# Antibody variants against a Pirellulaceae carboxypeptidase regulatory-like domain

The antibody covered a surface of strands and adjoining loops, where hydrophobic side chains lay among charged residues and exposed backbone. The target, a carboxypeptidase regulatory-like domain-containing protein from Pirellulaceae, may be represented here by a single domain.

Target sequence: MKSWTMGIIGVLALTALAGCNSNASVTGMVTAGGETVDGGSIVFRPLAEGVKPAIGKINADGGYSLVTAGNGGVQPGEYQVMYMPPDQKEDEAGRALGPPVKWRKFRAPSSPVSVDSGENDIPITLEKT

Starting antibody Fv: VH: EVQLVQSGAEVKKPGASVKVSCKASGYTFTNYFIHWVRQAPGQGLEWIGGILPVFGSAFYRRKFQGRVTMTADTSTSTVYMELSSLRSEDTAVYYCARVYATDVYFPYWGQGTLVTVSS VL: DVQVTQSPSSLSASVGDRVTITCRSSESVSLGGISDELSWYLHKPGKAPQLLIYEASKRASGVPDRFSGSGSGTDFTLTISSLQPEDFATYYCQQDYVFPLTFGQGTKVEIK

Predicted starting complex, target first:
């Protein structure tokens, strides 16, 4: 019999964040089905109240590096990961212009990730929707 | 199709607790956050918090911290929201809602559960 | 907290009218210029809310094309190009840029 004593995901006080930024850097590789994902963006949406999201474009080699608005690094804590595929260009009739966006039907796993202070290497494996 | 079916209306006295259920079907229950939103009479919509069932991980709007508990039962695909120390201003229709993927907007809602707190 | 404020609080309109509702956030809800994290809902008494627009301008599945959203950063608009009898309801904007999620106070659209 498994006993689940689930802790509540904490809500961090906002005032400490403004005055005492814990610097974290987040980088990683994005893959899907064993292939390198070479387009789109990764978003880390913090679960803590008042913390702004971090975003990173995915490079041609599949790497990403997060930045936040303002001058601080990524705040340590729990994050929900979101994948934003590149836009599919369309004409005025809604017809696709150019090749189909390869990763459009993929999403980041729903499981939150933890960001620690210091350097973080967080690989993201996308899932088909 | 995604469906969220909530428990029936409740009448409670001040100081009591209420536990509202939200049974999910039509998708992989454990993989999506379920959020709770309420509407008091004559008021707008108010977000309460959310839970990810696979870990039982919950997070709450600060004003409800300490009074709300969200849990999940994966064997029945059901999420529960318990609100304690009820006050008359907690009278509202309570909705569960499921996100789309990892986004935090809500295409899927339960039918709502009226909770009335009166002496 | 990011506050979102709607205008007007209520309006009266006739079937066929063009209706415009605005939503202003207390700070930018833009994700690095890629998307704007603002949604619009329709809500009728006794019914669950219905998502109309997400990411400021994207219409949710099954939503008629008379509903459109526009704007960026802090200023957003929901437009109903030709009001139908089923559109008399209360409309809410919601930001999902930062927790807590917050809704506007609502705009009630009533029959004239």
């Amino acid at each position: 019999m498994k006993s689940w004593t689930m802790g509540i995901i904490g809500v961090l006080a906002l005032t400490a964040l403004a005055g005492c930024n814990s610097n974290a850097s987040v980088t990683g590789m994005v893959t899907a089905g064993g292939e390198t994902v070479d387009g789109g963006s990764i978003v880390f949406r913090p679960l803590a109240e008042g913390v702004k999201p971090a975003i990173g474009k995915i490079n041609a080699d599949g790497g990403y590096s997060l930045v936040t608005a303002g001058n601080g690094g990524v705040q340590p804590g729990e994050y929900q990961v979101m994948y934003m595929p590149p836009d599919q260009k369309e004409d005025e009739a809604g017809r696709a212009l150019g090749p189909p966006v390869k990763w459009r039907k993929f999403r980041a796993p729903s499981s939150p990730v933890s960001v620690d202070s210091g350097e973080n290497d967080i690989p993201i494996t996308l899932e088909k929707t | 199709e995604v469906q969220l079916v909530q428990s029936g209306a409740e009448v409670k006295k001040p100081g009591a607790s209420v536990k509202v259920s939200c049974k999910a079907s039509g998708y992989t229950f454990t993989n999506y956050f379920i959020h709770w939103v309420r509407q008091a009479p004559g008021q707008g919509l108010e977000w309460i918090g959310g839970i990810l069932p696979v870990f039982g991980s919950a997070f709450y709007r600060r004003k409800f911290q300490g009074r709300v508990t969200m849990t999940a039962d994966t064997s029945t695909s059901t999420v529960y929201m318990e609100l304690s120390s009820l006050r008359s201003e907690d009278t509202a229709v309570y909705y569960c809602a499921r996100v789309y993927a990892t986004d935090v907007y809500f295409p899927y809602w339960g039918q709502g559960t009226l909770v009335t707190v009166s002496s | 907290d990011v506050q979102v404020t709607q205008s007007p609080s209520s309006l009266s309109a006739s079937v066929g009218d063009r209706v415009t509702i605005t939503c202003r956030s207390s700070e930018s809800v833009s994700l690095g210029g890629i998307s704007d994290e603002l949604s619009w809902y329709l809500h009728k008494p006794g019914k669950a809310p219905q998502l109309l627009i997400y990411e400021a301008s994207k219409r949710a599945s099954g939503v008629p094309d008379r509903f459109s959203g526009s704007g960026s950063g802090t200023d957003f608009t929901l437009t109903i190009s030709s009001l139908q009898p089923e559109d008399f309801a209360t409309y809410y904007c919601q930001q999902d840029y930062v927790f807590p999620l917050t809704f506007g106070q609502g705009t009630k659209v009533e029959i004239k």

All structures and rankings came from computational prediction, and none was measured in a laboratory. Numbering is sequential along each chain. Antibody residues are marked heavy or light, and unmarked residues belong to the target. Each variant was compared with the baseline, the best design up to that point.

## 1. Heavy F33W

Heavy F33W ranked far better than the start and became the baseline. In CDR-H1, phenylalanine had rested against Q80, whereas tryptophan lay against P112 and hydrogen-bonded to the S110 backbone. The indole probably suited this loop because it combines a broad ring with a hydrogen-bond donor.

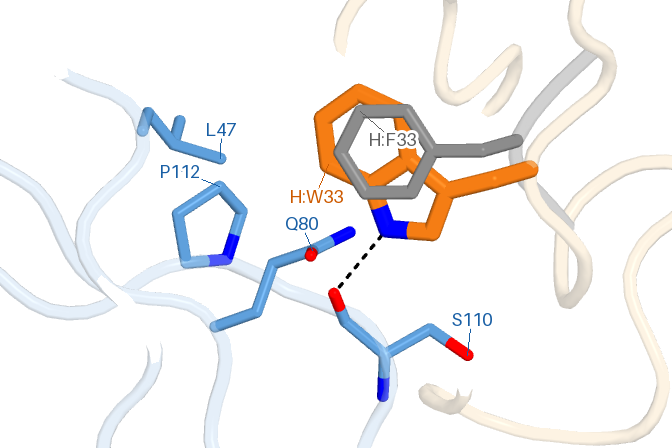
Heavy F33W is shown with the old side chain gray, the new one orange, and target L47, Q80, S110 and P112 blue. Dashes in these pictures mark polar contacts in a single prediction; only those that persist from model to model count as bonds in the text.

## 2. Heavy N31G + light P100S

Heavy N31G + light P100S was expected to reduce affinity greatly and was dropped. Heavy N31 had bonded through its backbone to S110, and light P100 in CDR-L3 had touched E49. The variant could not be placed reliably on the target, so its contacts were unknown. Both changes may have loosened their loops.

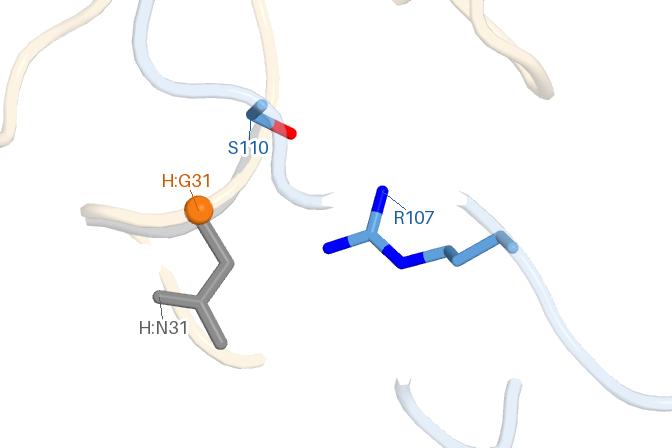
Heavy N31G is overlaid on the earlier design's pose, beside target R107 and S110.

## 3. Heavy Y32W + light D96F + light Y97V

Heavy Y32W + light D96F + light Y97V ranked far worse, leaving the baseline intact. Heavy W32 kept little of the tyrosine's contact with R107. In CDR-L3, light V97 still met P53, while light F96 kept a backbone bond to R45 and added packing there. Weaker R107 contact or the loss of an acid near R45 may have contributed.

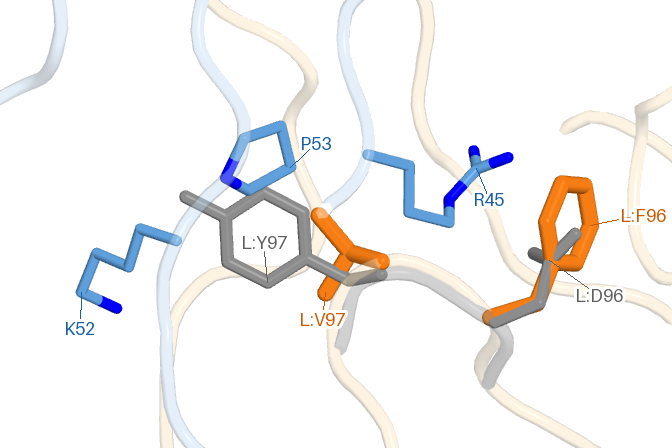
Light Y97V + light D96F appears with target R45, K52 and P53.

## 4. Light Y97W

Light Y97W ranked worse and was not kept. Tryptophan retained the tyrosine's contact with P53 and also reached K52, but light V98 lost K52 and light I34 lost M84. The larger ring may have displaced its neighbours.

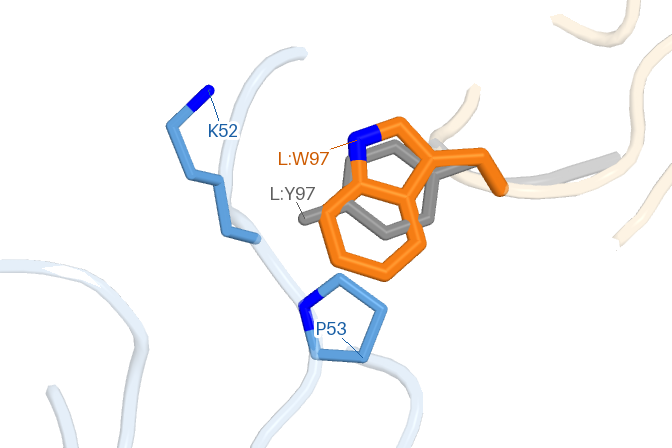
Light Y97W is shown beside target K52 and P53.

## 5. Heavy V54K + light V98Q

Expected to enhance affinity, heavy V54K + light V98Q became the baseline. Heavy K54 in CDR-H2 grazed S111, where valine had made no lasting contact. Light Q98 exchanged valine's contact with K52 for packing against G50 and V51 and a hydrogen bond to the V51 backbone. This comparison alone could not divide the credit.

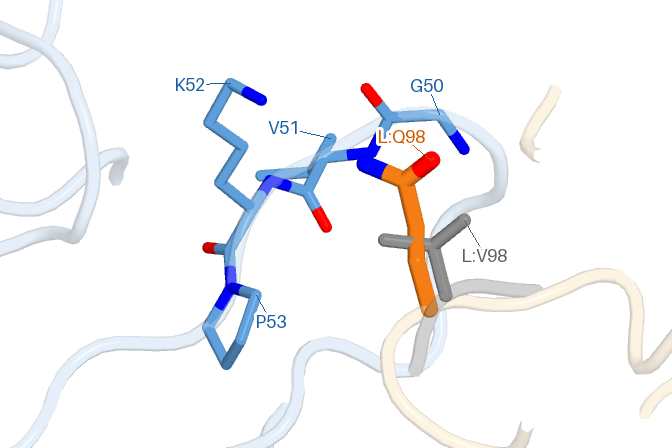
Light V98Q is drawn with target G50, V51, K52 and P53.

## 6. Heavy W33M

With heavy W33M the design ranked worse, so tryptophan stayed. Methionine settled against Q80, giving up P112 and the bond to the S110 backbone. Heavy L52 and heavy F55 picked up P112, but apparently could not make up for the indole.

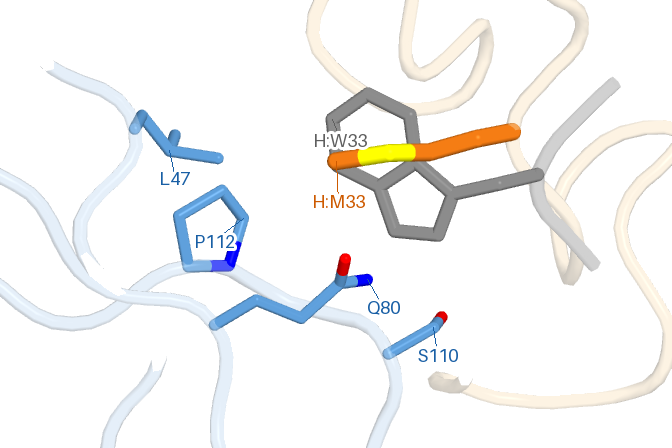
Heavy W33M appears among target L47, Q80, S110 and P112.

## 7. Heavy T102M + light E37Y + light E55Y

Heavy T102M + light E37Y + light E55Y was expected to reduce affinity sharply and was discarded. In CDR-H3, heavy M102 lay against M82, R107, P109 and S110 but lost threonine's hydrogen bonds to R45 and V81. Light Y37 lost the glutamate's salt bridge to R45, and light Y55 in CDR-L2 made firmer contact with M84. Added packing seemingly failed to replace the polar interactions.

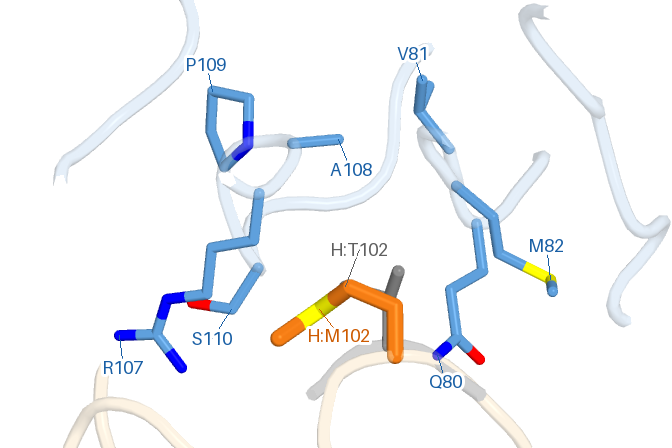
Heavy T102M is shown with target Q80, V81, M82 and R107 through S110.

## 8. Light S35D + light Y97K

Light S35D + light Y97K ranked far worse and was set aside. Light S35 had touched M84, and light Y97 had touched P53. No dependable structure emerged for the new complex, although placing charges beside these nonpolar residues was a plausible cost.

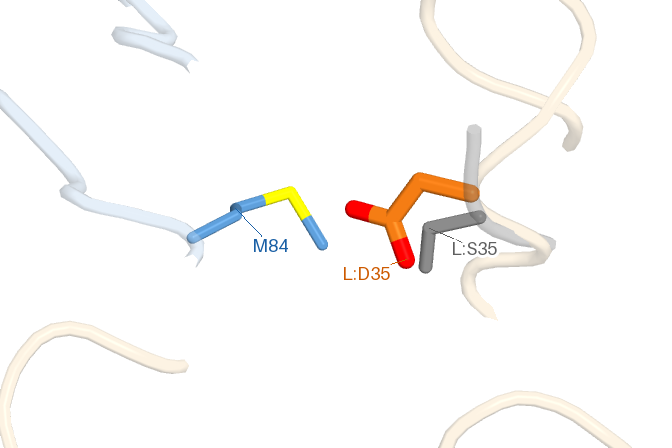
Light S35D is superimposed on the earlier design's pose, next to target M84.

## 9. Light Q98V

The reversal light Q98V left the ranking about level, and the baseline kept glutamine. Valine only brushed V51 and K52, losing the bond to the V51 backbone, which therefore seemed dispensable. This suggested that heavy K54 mattered more in variant 5, though its faint contact did not explain why.

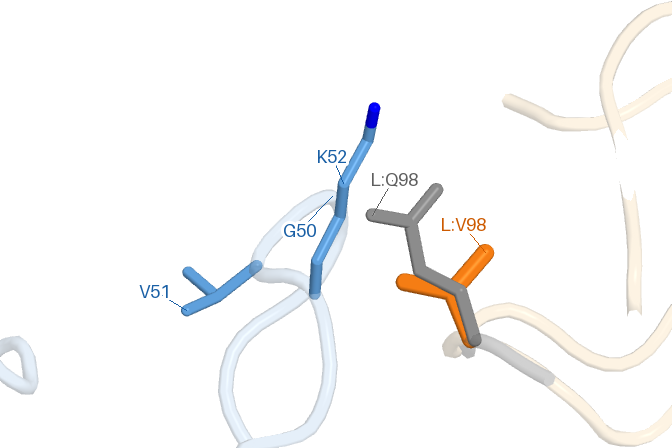
Light Q98V appears beside target G50, V51 and K52.

## 10. Heavy T102N + heavy V104A + light E37Q

Heavy T102N + heavy V104A + light E37Q ranked better, and all three changes were carried forward. Heavy N102 kept threonine's bonds to R45 and V81, adding others to S110 and the backbones of A108 and P109. Heavy A104 largely withdrew from R45, and light Q37 gave up the salt bridge to it. An amide suits exposed backbone and may have driven the gain, but it was never tested alone.

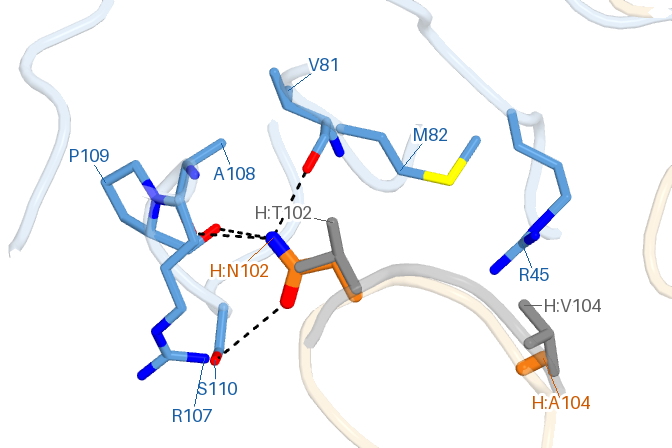
Heavy T102N + heavy V104A is drawn with target R45, V81, M82 and R107 through S110.

## 11. Light I34L + light D96N + light Q98I

Little difference in affinity was expected from light I34L + light D96N + light Q98I, which was not adopted. Light residue 34 moved from M84 to S41. Light N96 lost the salt bridge and backbone bond to R45, and light I98 lay along G50, V51 and K52 without glutamine's hydrogen bonds. These polar contacts appeared replaceable, although opposing effects could have cancelled.

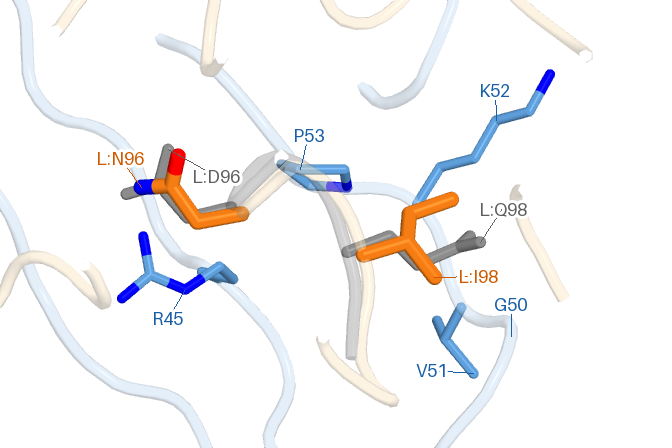
Light Q98I + light D96N is shown with target R45 and G50 through P53.

## 12. Light L31M + light I34A + light E55M

Light L31M + light I34A + light E55M ranked about the same, so the baseline stood. In CDR-L1, light M31 still covered V43, P53 and I55, and light A34 still met M84. Light M55 pressed against M84, which glutamate had only skimmed. This hydrophobic patch seemed to accept several nonpolar shapes.

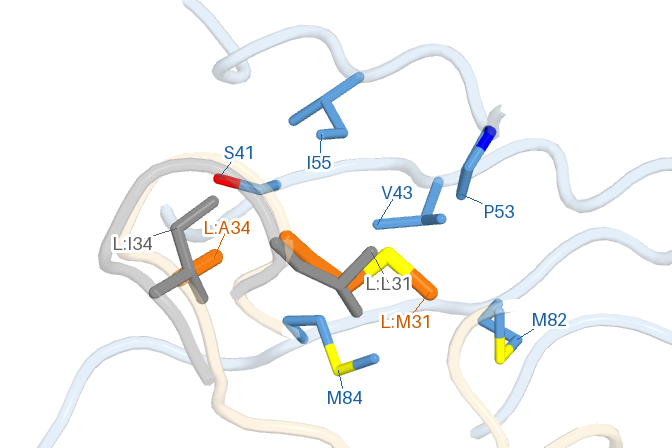
Light L31M + light I34A appears with target S41, V43, P53, I55, M82 and M84.

## 13. Light D96Y

Light D96Y left predicted affinity essentially unchanged and was not retained. Tyrosine kept the backbone bond to R45 but lost the salt bridge. Heavy D103 formed its own salt bridge with R45, perhaps compensating.

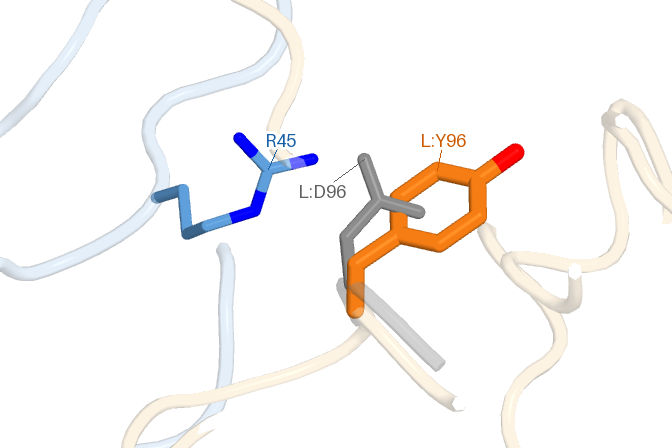
Light D96Y is shown next to target R45.

## 14. Heavy W33P + heavy Y100A + heavy A101E

Heavy W33P + heavy Y100A + heavy A101E ranked far worse and was rejected. Proline lost the indole's contacts with S110 and P112, and nearby heavy N31 lost its backbone bonds. In CDR-H3, heavy A100 lost a faint contact with T129, while heavy E101 touched T129 instead of R107. Given variant 6, removing tryptophan probably explained part of the decline.

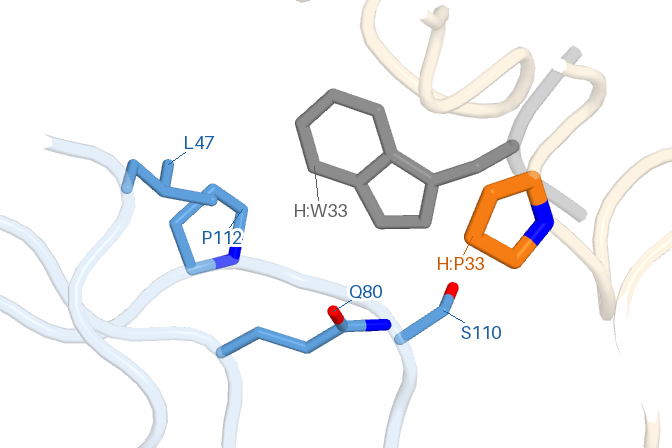
Heavy W33P is drawn with target L47, Q80, S110 and P112.

## The best design and what the predictions favored

Variant 10 was best overall and ranked far better than the start, with a confidently predicted interface. It carried heavy F33W + V54K + T102N + V104A and light E37Q + V98Q.

Final sequence: VH: EVQLVQSGAEVKKPGASVKVSCKASGYTFTNYWIHWVRQAPGQGLEWIGGILPKFGSAFYRRKFQGRVTMTADTSTSTVYMELSSLRSEDTAVYYCARVYANDAYFPYWGQGTLVTVSS VL: DVQVTQSPSSLSASVGDRVTITCRSSESVSLGGISDQLSWYLHKPGKAPQLLIYEASKRASGVPDRFSGSGSGTDFTLTISSLQPEDFATYYCQQDYQFPLTFGQGTKVEIK

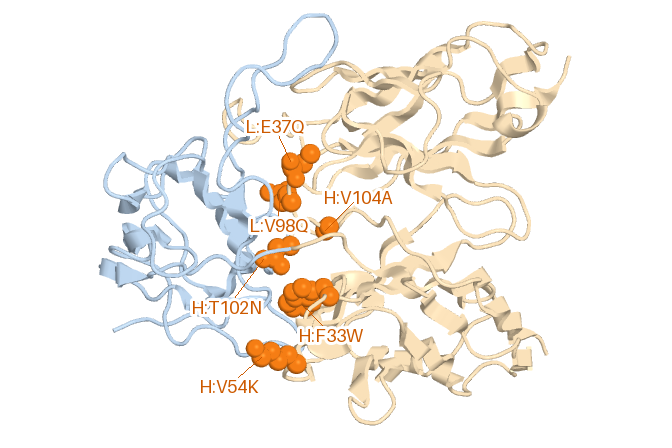
The final complex shows the target in pale blue and the antibody in pale orange, with side chains that differ from the start as orange spheres.

The predictions most clearly favored tryptophan at heavy 33, offering a ring to P112 and a donor to the S110 backbone. Less directly, they favored a small polar side chain at heavy 102, with asparagine in the best combination, and perhaps lysine at heavy 54.

On the light chain, tyrosine at 97 fared best against P53, and nonpolar residues at 31 and 34 suited the patch around V43, I55 and M84. Light F99 contacted R45, L47, E49 and Q80 but was never varied. Light 96 and 98 tolerated several side chains, and neither light-chain salt bridge to R45 appeared essential.

The rankings argued against replacing heavy W33 or enlarging light Y97. Combined changes also cautioned against loosening the loops at heavy N31 and light P100, putting charges beside P53 and M84, and trading the hydrogen bonds of heavy 102 for hydrophobic bulk.